# Reviewing a minibinder interface on a phage tail protein

The surface covered by the binder ran along a helix near the N-terminus of a phage tail protein from Hyphomicrobiales, then continued over adjacent loops and strands. It consisted largely of nonpolar side chains, bordered by several acidic ones. The target sequence may represent a single domain of the protein.

Target sequence: MSLLVGPLATEIAAALEAEGVPYAVTVTRMEGGEPANPWDPPTDPVPTEYPCRGWRDEWDQDVVDGTLIQQNDVKIVVLATTLSIVPTSSETVTVDGLTYNIINITTDPANATFTLQARR

Starting binder sequence: SERLFRKFLEIVEKYSKEAEKVGEEEARFQVEFISALMDGPIGKHFFSKEQRRRLIEVAERYLEEFLKRNN

Predicted structure:
């Protein structure tokens, strides 16, 4: 792992923010409910919101990455430095008041972004 | 935008120079990192194909010069 990846990614995010491109994105994770003692029943988990910054993007026109990307799927790119968790397909993502299920997540080798395949 | 492209050029040059101070492995990783960034969502969303190629080329030139100096 590079010693400079973190600082570089931070400067990249700052440059994008200065151009006013990223906007508000929220990743929601269901957390909690684990009992204090192993003999206690679990309680219902609650939503925890993780605000971040990113943008909505279009899938490439030759979207034949197999049959897994559907016509109405949304691509949401999140700046990794702005999200305090590593997202999984167990979370949801909200952009412009619309909440989507996360179908798939990819990162780049730079770990600068998370690309979320989002589906209603 | 042209302003974002110029800012990214500055960043690429800065971190290419910093990578050389660490060593050859880091300098090679810098090129791989910039290439991945330009082929990924940030590069494709904000930069033309030509701009992406130019950013990668800067990183490659820094590595090439570093390798020449250390042979």
């Amino acid at each position: 792992m590079s010693l400079l990846v973190g600082p570089l990614a931070t400067e990249i995010a700052a440059a994008l923010e200065a151009e006013g491109v990223p906007y508000a994105v929220t990743v929601t994770r269901m957390e909690g409910g684990e009992p204090a003692n192993p003999w206690d029943p679990p309680t219902d988990p609650v939503p925890t919101e993780y605000p971040c910054r990113g943008w909505r993007d279009e899938w490439d026109q030759d979207v034949v990455d197999g049959t897994l990307i559907q016509q109405n799927d949304v691509k949401i790119v999140v700046l990794a430095t702005t999200l305090s968790i590593v997202p999984t397909s167990s979370e949801t993502v909200t952009v412009d008041g619309l909440t989507y299920n996360i179908i798939n997540i990819t990162t780049d080798p730079a770990n600068a972004t998370f690309t979320l395949q989002a589906r209603r | 935008s042209e302003r974002l492209f110029r800012k990214f050029l500055e960043i690429v040059e800065k971190y290419s120079k910093e990578a050389e101070k660490v060593g050859e492995e880091e300098a090679r990783f810098q090129v791989e990192f910039i290439s991945a960034l330009m082929d990924g969502p940030i590069g494709k969303h904000f930069f033309s194909k030509e701009q992406r190629r130019r950013l990668i080329e800067v990183a490659e030139r820094y590595l090439e010069e570093f390798l020449k100096r250390n042979n």

All structures and outcomes described here were computed by a structure prediction model, and binding was never measured.

The starting design was a 71-residue minibinder that met the target with three helices. Helix 1 lay along the target helix, touching it from Leu4 to Glu19. Helix 2 covered the target's N-terminal residues and the loop containing Pro109 and Ala110. Helix 3 reached the target's Leu16 and Val21 and the strands bearing Trp55, Asp57, Val77 and Thr113.

All mutations were made in the binder. Each trial was built on, and compared with, the parent sequence, meaning the best design up to that point.

## Around the target's Trp55 and Ile12

Trial 1 made His45Ser, which was predicted to be harmless. The binder's histidine, in helix 3, had rested against the target's Trp55 and Asp57 and formed a hydrogen bond with the aspartate. Serine still touched Trp55 and kept the hydrogen bond, suggesting that a small hydroxyl could do the useful work of the ring. With nothing gained, the parent sequence stayed as it was.

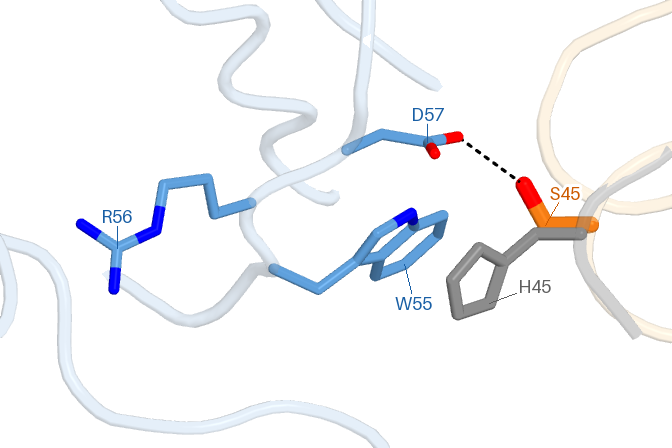
His45Ser is shown near the target's Trp55, Arg56 and Asp57, with the old side chain in gray, the new one in orange and target residues in blue. Dashes in these pictures mark polar contacts in a single prediction; the discussion ignores those that don't recur across predictions.

Trial 2 combined Val22Leu and Phe33Tyr, and the pair ranked better. Valine in helix 1 had made no consistent contact, whereas the longer leucine reached the target's Leu4. The binder's Glu18 also came to touch that residue as Glu26 moved off it. In helix 2, tyrosine lay against the target's Val5, Leu8 and Ala110, just as phenylalanine had. Better nonpolar cover of the target's Leu4 was a plausible explanation, but neither mutation was tested alone. Both entered the parent sequence.

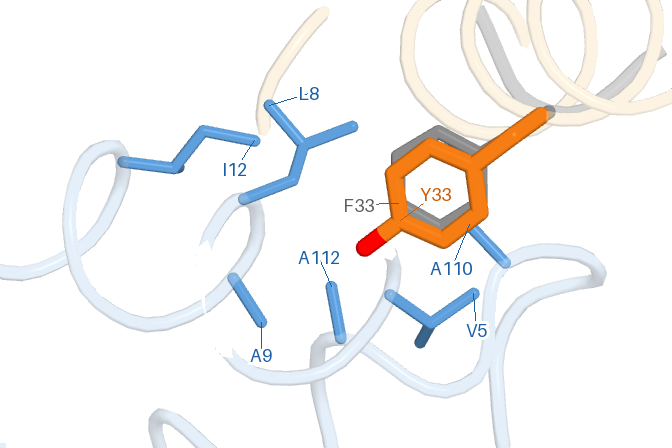
Phe33Tyr is shown among the target's Val5, Leu8, Ile12 and Ala110.

Ile42Phe, in trial 3, ranked worse and was dropped. Isoleucine in helix 3 had nestled among the target's Leu16, Trp55 and Thr113. Phenylalanine kept Leu16 and Trp55, left Thr113 and reached Ile12 and Leu79. Elsewhere, the binder's Tyr33 picked up the target's Ala112, but Phe8 lost the target's Leu16 and Ala36 came away from Pro109 and Ala110. The ring seemed to find room at the expense of neighboring contacts.

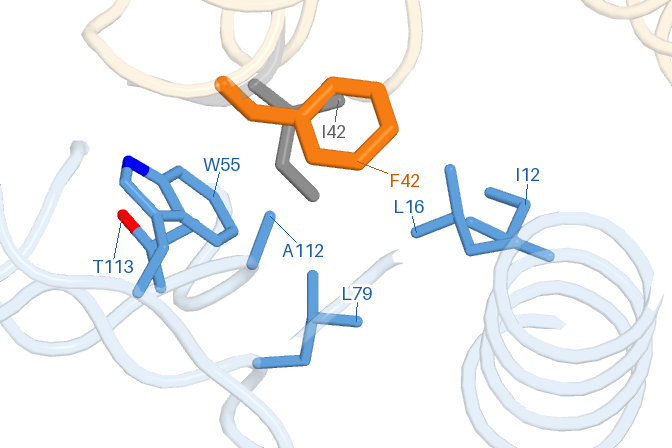
Ile42Phe is shown with the target's Ile12, Leu16, Trp55, Leu79 and Thr113.

With Ile42Trp in trial 4, predicted binding was far weaker. The model could no longer place the binder with confidence, so there were no reliable new contacts to compare with those of isoleucine. Taken with the phenylalanine result, this suggested that the space between the target's Leu16 and Trp55 was poorly suited to a large, rigid ring. Isoleucine was retained.

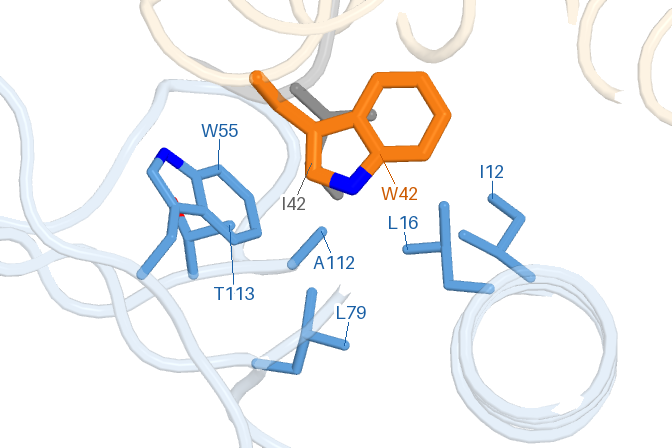
Ile42Trp is shown with the target's Leu16, Trp55 and Thr113.

Trial 5 paired Ile42Val with Phe46His and was predicted to be harmful. Valine, one carbon shorter than isoleucine, only grazed the target's Ile12, Leu16, Trp55 and Thr113. Histidine kept phenylalanine's contacts with the target's Leu16, Val21 and Trp55, but put a polar ring on that greasy patch. The binder's Phe8 gained contact with the target's Ala15. Looser filling, the cost of burying polar atoms, or both could have explained the result, and neither mutation was kept.

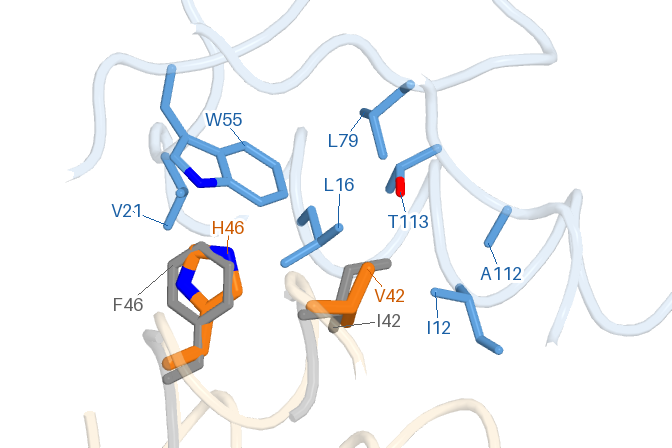
Ile42Val and Phe46His are shown near the target's Leu16, Val21, Trp55 and Thr113.

Leu37Val left the ranking about the same in trial 6. Leucine in helix 2 had touched the target's Ile12 and Ala110, and valine held only Ile12, while the binder's Phe8 again reached the target's Ala15. A smaller aliphatic side chain apparently sufficed here, although it offered no reason to replace leucine.

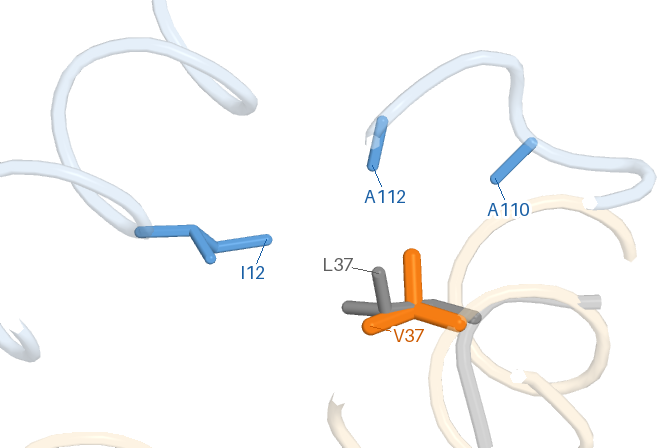
Leu37Val is shown beside the target's Ile12, Ala110 and Ala112.

## Along the target helix

Trial 7 reversed a charge in helix 1 with Lys14Glu, and predicted binding was essentially unchanged. Lysine had formed a salt bridge with the target's Glu11. Glutamate placed a like charge near that residue, and the binder's Tyr15 also lost its hydrogen bond to it. The contacts alone would have suggested a penalty. Water may have screened these charges enough that the pairing was worth little. The parent sequence kept its lysine.

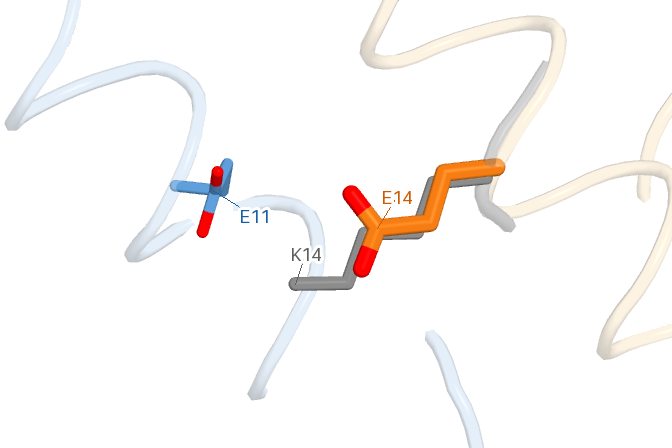
Lys14Glu is shown next to the target's Glu11.

In trial 8, Phe8Met and Tyr33Gln together were predicted to be harmless. Phenylalanine in helix 1 had covered the target's Ile12 and Leu16, while methionine touched only Ile12. Glutamine merely brushed the target's Ser2, Val5 and Leu8, where tyrosine had sat firmly on Val5, Leu8 and Ala110. The binder's Tyr15 gained a hydrogen bond to the backbone of the target's Pro7, and Pro41 lost contact with the target's Asp108. These shifts did not clearly explain why both rings could be spared, and the pair was not adopted.

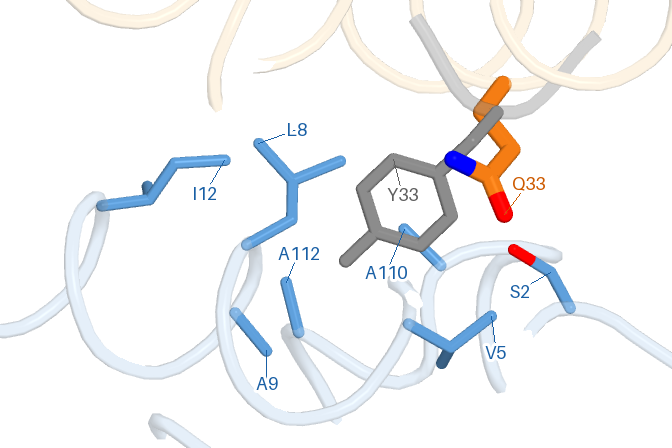
Tyr33Gln is shown with the target's Ser2, Val5, Leu8 and Ala110.

Lys7Gln ranked level with the parent sequence in trial 9. Lysine in helix 1 had no stable partner on the target at this stage, so little was lost by removing its charge. Glutamine settled against the target's Ala15, a small contact that seemed to add little. Lysine stayed.

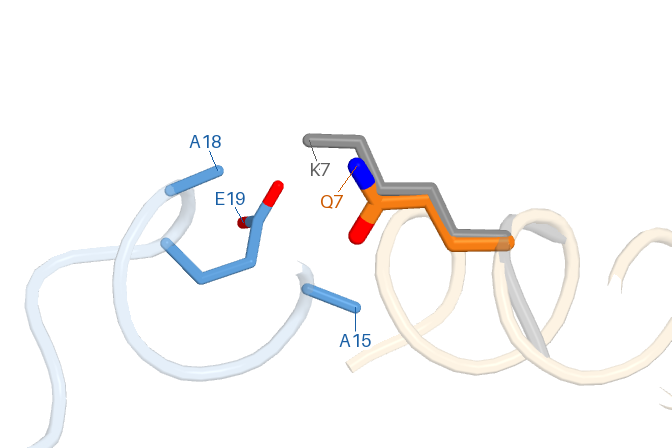
Lys7Gln is shown near the target's Ala15, Ala18 and Glu19.

For Tyr15Ala, in trial 10, predicted binding was weaker. The binder's tyrosine had stretched across the target's Leu4, Pro7, Leu8 and Glu11, with a hydrogen bond to the glutamate. Alanine reached only Leu8, and the binder's Glu26 lost its hydrogen bond to the backbone of the target's Leu3. A methyl group probably left too much of this nonpolar end of the target helix uncovered. The mutation was discarded.

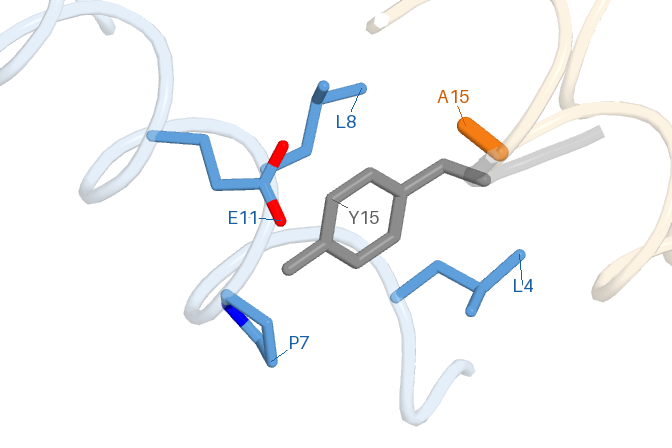
Tyr15Ala is shown against the target's Leu4, Pro7, Leu8 and Glu11.

Trial 11 introduced Gln30Arg and Leu37Trp into helix 2, and the design ranked far worse. Glutamine had lightly touched the target's Leu8, whereas arginine lay against the target's Leu4 without an acidic partner. Tryptophan added the target's Ala9 and Ala112 to leucine's contacts with Ile12 and Ala110. Meanwhile, the binder's Glu18 left the target's Leu4, and Glu26 lost its bond to the Leu3 backbone. The added bulk may have disturbed how the binder sat, but the cost could not be assigned to either mutation, and both were rejected.

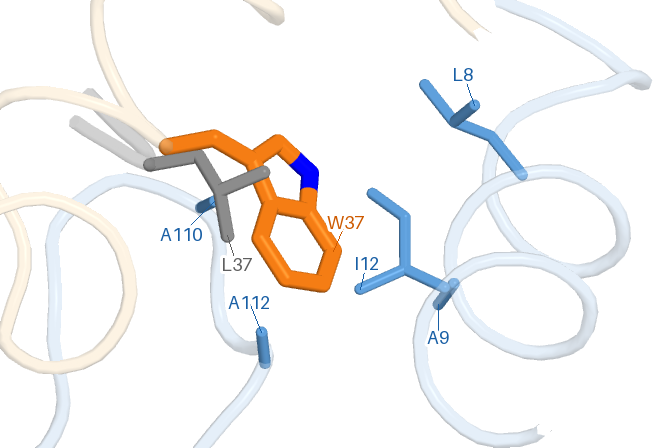
Leu37Trp is shown among the target's Ala9, Ile12, Ala110 and Ala112.

Trial 12 made Leu4Gln, which was predicted to be very harmful. The binder's Leu4, near the start of helix 1, had lain across the target's Ala15, Leu16 and Glu19. Glutamine kept only Glu19. Farther away, the binder's Ile42 lost the target's Trp55, a loss that accompanied a new hydrogen bond from Tyr33 to the backbone of the target's Ala110. A polar amide was probably a poor cover for Ala15 and Leu16, and the distant changes suggested that leucine helped position the whole binder. It was retained.

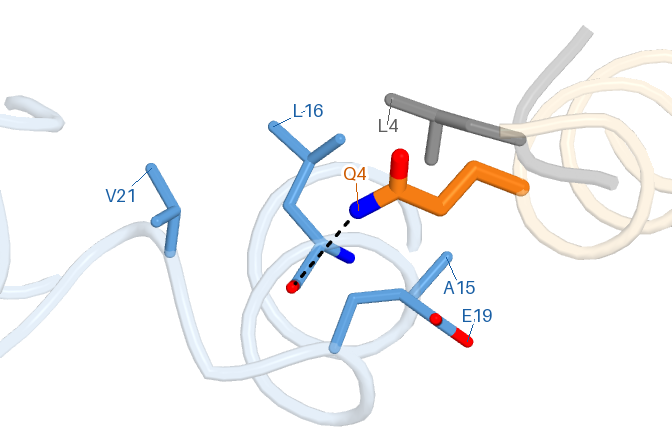
Leu4Gln is shown with the target's Ala15, Leu16, Glu19 and Val21.

Ile11Val made no appreciable difference to predicted binding in trial 13. Isoleucine in helix 1 had touched the target's Glu11 and Ile12. Valine kept only Glu11, while the binder's Phe8 gained the target's Ala15. The extra carbon appeared dispensable, and the parent sequence was left alone.

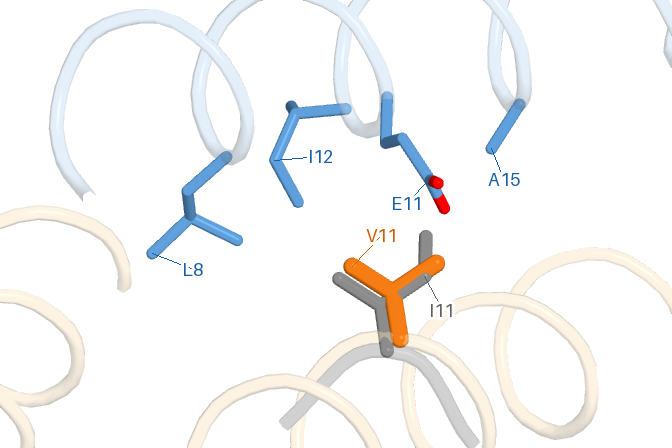
Ile11Val is shown alongside the target's Leu8, Glu11, Ile12 and Ala15.

## The target's Asp57 and its N-terminal leucines

Trial 14 tested His45Arg, and predicted binding was stronger. Arginine gave up histidine's packing against the target's Trp55 and Asp57 and replaced the hydrogen bond to Asp57 with a salt bridge. The binder's Phe8 also touched the target's Ala15, though it had done so in trials that brought no gain. Since serine and histidine had ranked alike as hydrogen-bonding partners, the likeliest advantage was a full positive charge within reach of the carboxylate. Arg45 joined the parent sequence.

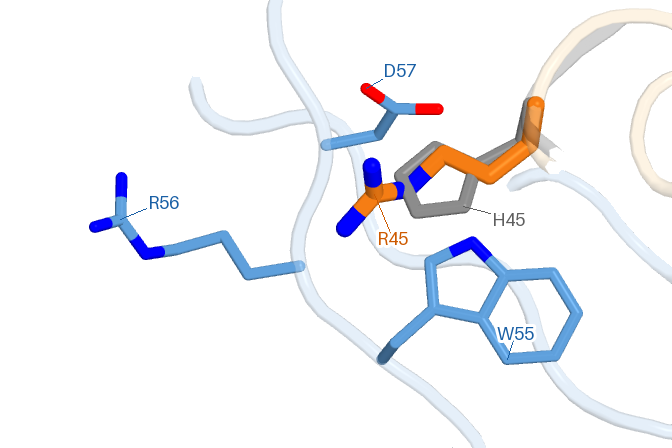
His45Arg is shown near the target's Trp55, Arg56 and Asp57.

Tyr15Ile was predicted to be helpful in trial 15 and was carried forward. Isoleucine kept tyrosine's contacts with the target's Leu4 and Leu8 but gave up Pro7 and Glu11, including the hydrogen bond. Alongside the alanine result, this suggested that the position needed enough nonpolar bulk to cover both leucines, with no need for a ring or hydroxyl.

The rest of the interface also adjusted. The binder's Lys7 now lay against the target's Ala15 and Glu19 and formed a salt bridge with the latter, which may have contributed to the gain. The binder's Glu18, Phe29 and Ala36 lost contact with the target's Leu4, Val5 and Ala110, respectively.

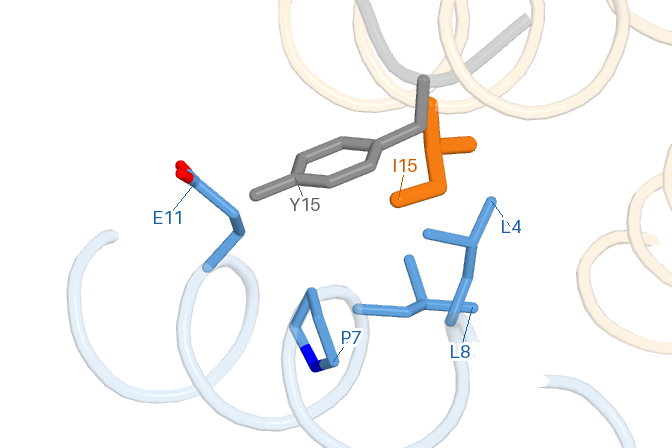
Tyr15Ile is shown against the target's Leu4, Pro7, Leu8 and Glu11.

Gln30Phe ranked worse in trial 16 and was set aside. In the current parent sequence, glutamine formed a hydrogen bond with the target's Ser2 and touched its Leu4. Phenylalanine contacted the target's Leu4 and Leu8 but could not make that bond, and the binder's Ile15 and Ile34 both lost their hold on Leu8. The ring appeared to displace existing packing while sacrificing a polar contact.

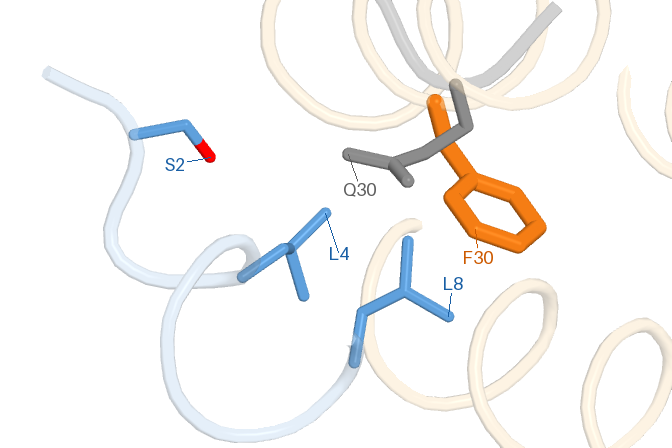
Gln30Phe is shown with the target's Ser2, Leu4 and Leu8.

## The two ends of the binder's helix 1

Trial 17 brought together Lys7His and Leu22Tyr, a combination predicted to be harmful. Histidine kept the target's Ala15 but lost lysine's packing and salt bridge with Glu19. Tyrosine scarcely reached the target's Leu3, whereas leucine had covered both Leu3 and Leu4. The binder's Glu18 and Glu26 moved onto the target's Leu4, but Glu26 lost its bond to the Leu3 backbone, and Tyr33 and Ile34 left the target's Ser2 and Leu8, respectively. Either mutation could have been responsible, and neither was kept.

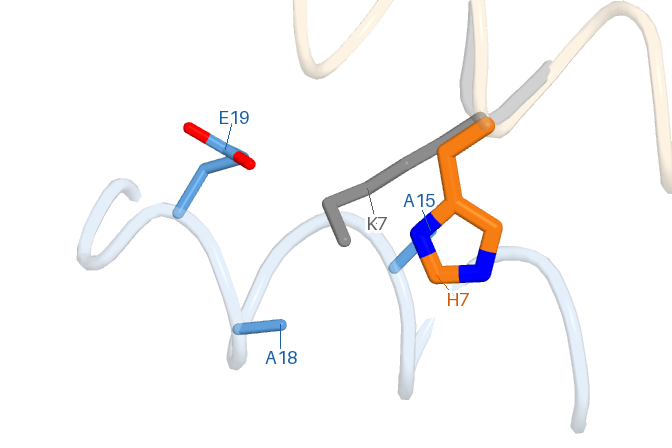
Lys7His is shown near the target's Ala15, Ala18 and Glu19.

In trial 18, Ala19Gly weakened predicted binding. Both alanine and glycine made only marginal contact with the target's Leu4, so the direct contacts explained little. The binder's Ile15 lost that leucine as Glu18 gained it, and Tyr33 exchanged contact with the target's Ala110 for a hydrogen bond to the Ser2 backbone. Glycine favors helices much less than alanine does and may have loosened this end of helix 1. Alanine remained.

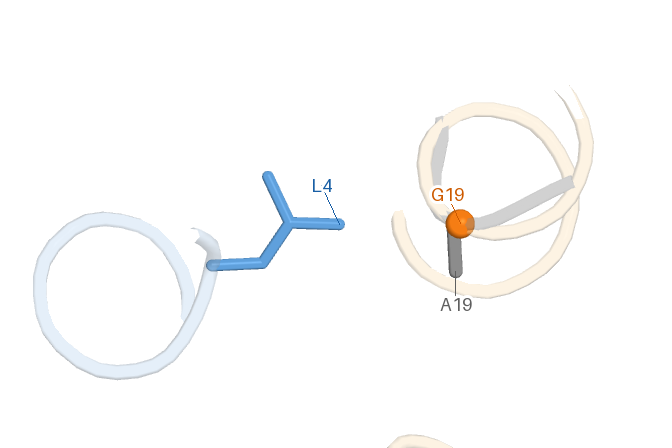
Ala19Gly is shown beside the target's Leu4.

Trial 19 made Leu4Val, which ranked worse and was not adopted. Like glutamine before it, valine touched the target's Glu19 but lost Ala15 and Leu16. The binder's Phe8 also came off the target's Ala15, and the salt bridge from Arg45 to the target's Asp57 disappeared. Since valine is nonpolar but short, the two substitutions suggested that this position needed both the reach and the hydrophobicity of leucine.

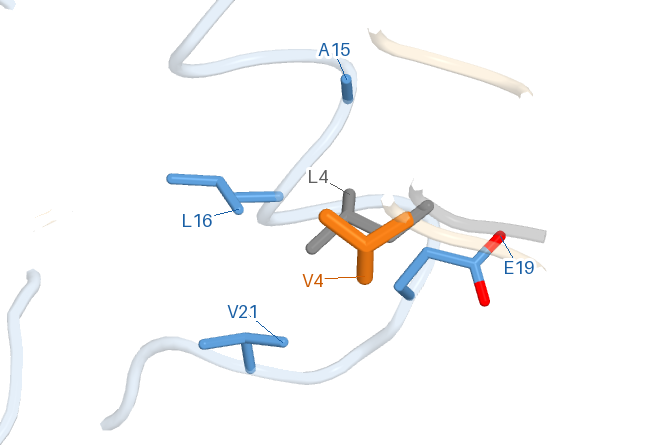
Leu4Val is shown with the target's Ala15, Leu16, Glu19 and Val21.

## The resulting design

The best design was the parent sequence established in trial 15, carrying Tyr15Ile, Val22Leu, Phe33Tyr and His45Arg. It ranked far better than the starting design, and its interface was predicted with confidence.

Final binder sequence: SERLFRKFLEIVEKISKEAEKLGEEEARFQVEYISALMDGPIGKRFFSKEQRRRLIEVAERYLEEFLKRNN

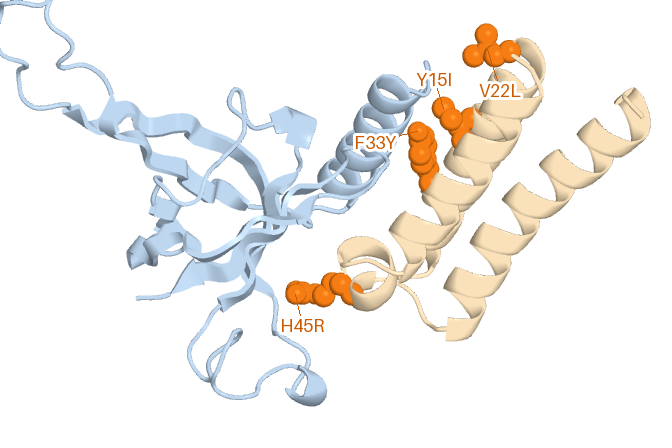
The whole final complex is shown with the target in pale blue, the binder in pale orange and the side chains that differ from the start as orange spheres.

## What the predictions favor on this target

The predictions favored well-fitted aliphatic side chains at the binder positions that carried the interface. These were leucine at position 4 over the target's Ala15 and Leu16, isoleucine at 42 among the target's Leu16, Trp55 and Thr113, and isoleucine at 15 across the target's Leu4 and Leu8. The binder's Leu22 and Phe46 extended this nonpolar cover, although their contributions were never isolated.

Among polar contacts, arginine at binder position 45 facing the target's Asp57 had the clearest support. Glutamine at 30, bonded to the target's Ser2, was preferred over phenylalanine. The salt bridges from the binder's Arg3 and Lys7 to the target's Glu19 were not tested individually, while the one from Lys14 to the target's Glu11 appeared expendable. Binder positions 11 and 37 tolerated valine, and 8 and 33 tolerated the joint loss of their rings.

The predictions argued against aromatic rings at binder positions 30 and 42, a short or polar side chain at 4, alanine at 15 and glycine at 19. Arginine at 30 combined with tryptophan at 37 was also strongly disfavored. Overall, they favored side chains large enough to cover the target's nonpolar patches without displacing their neighbors.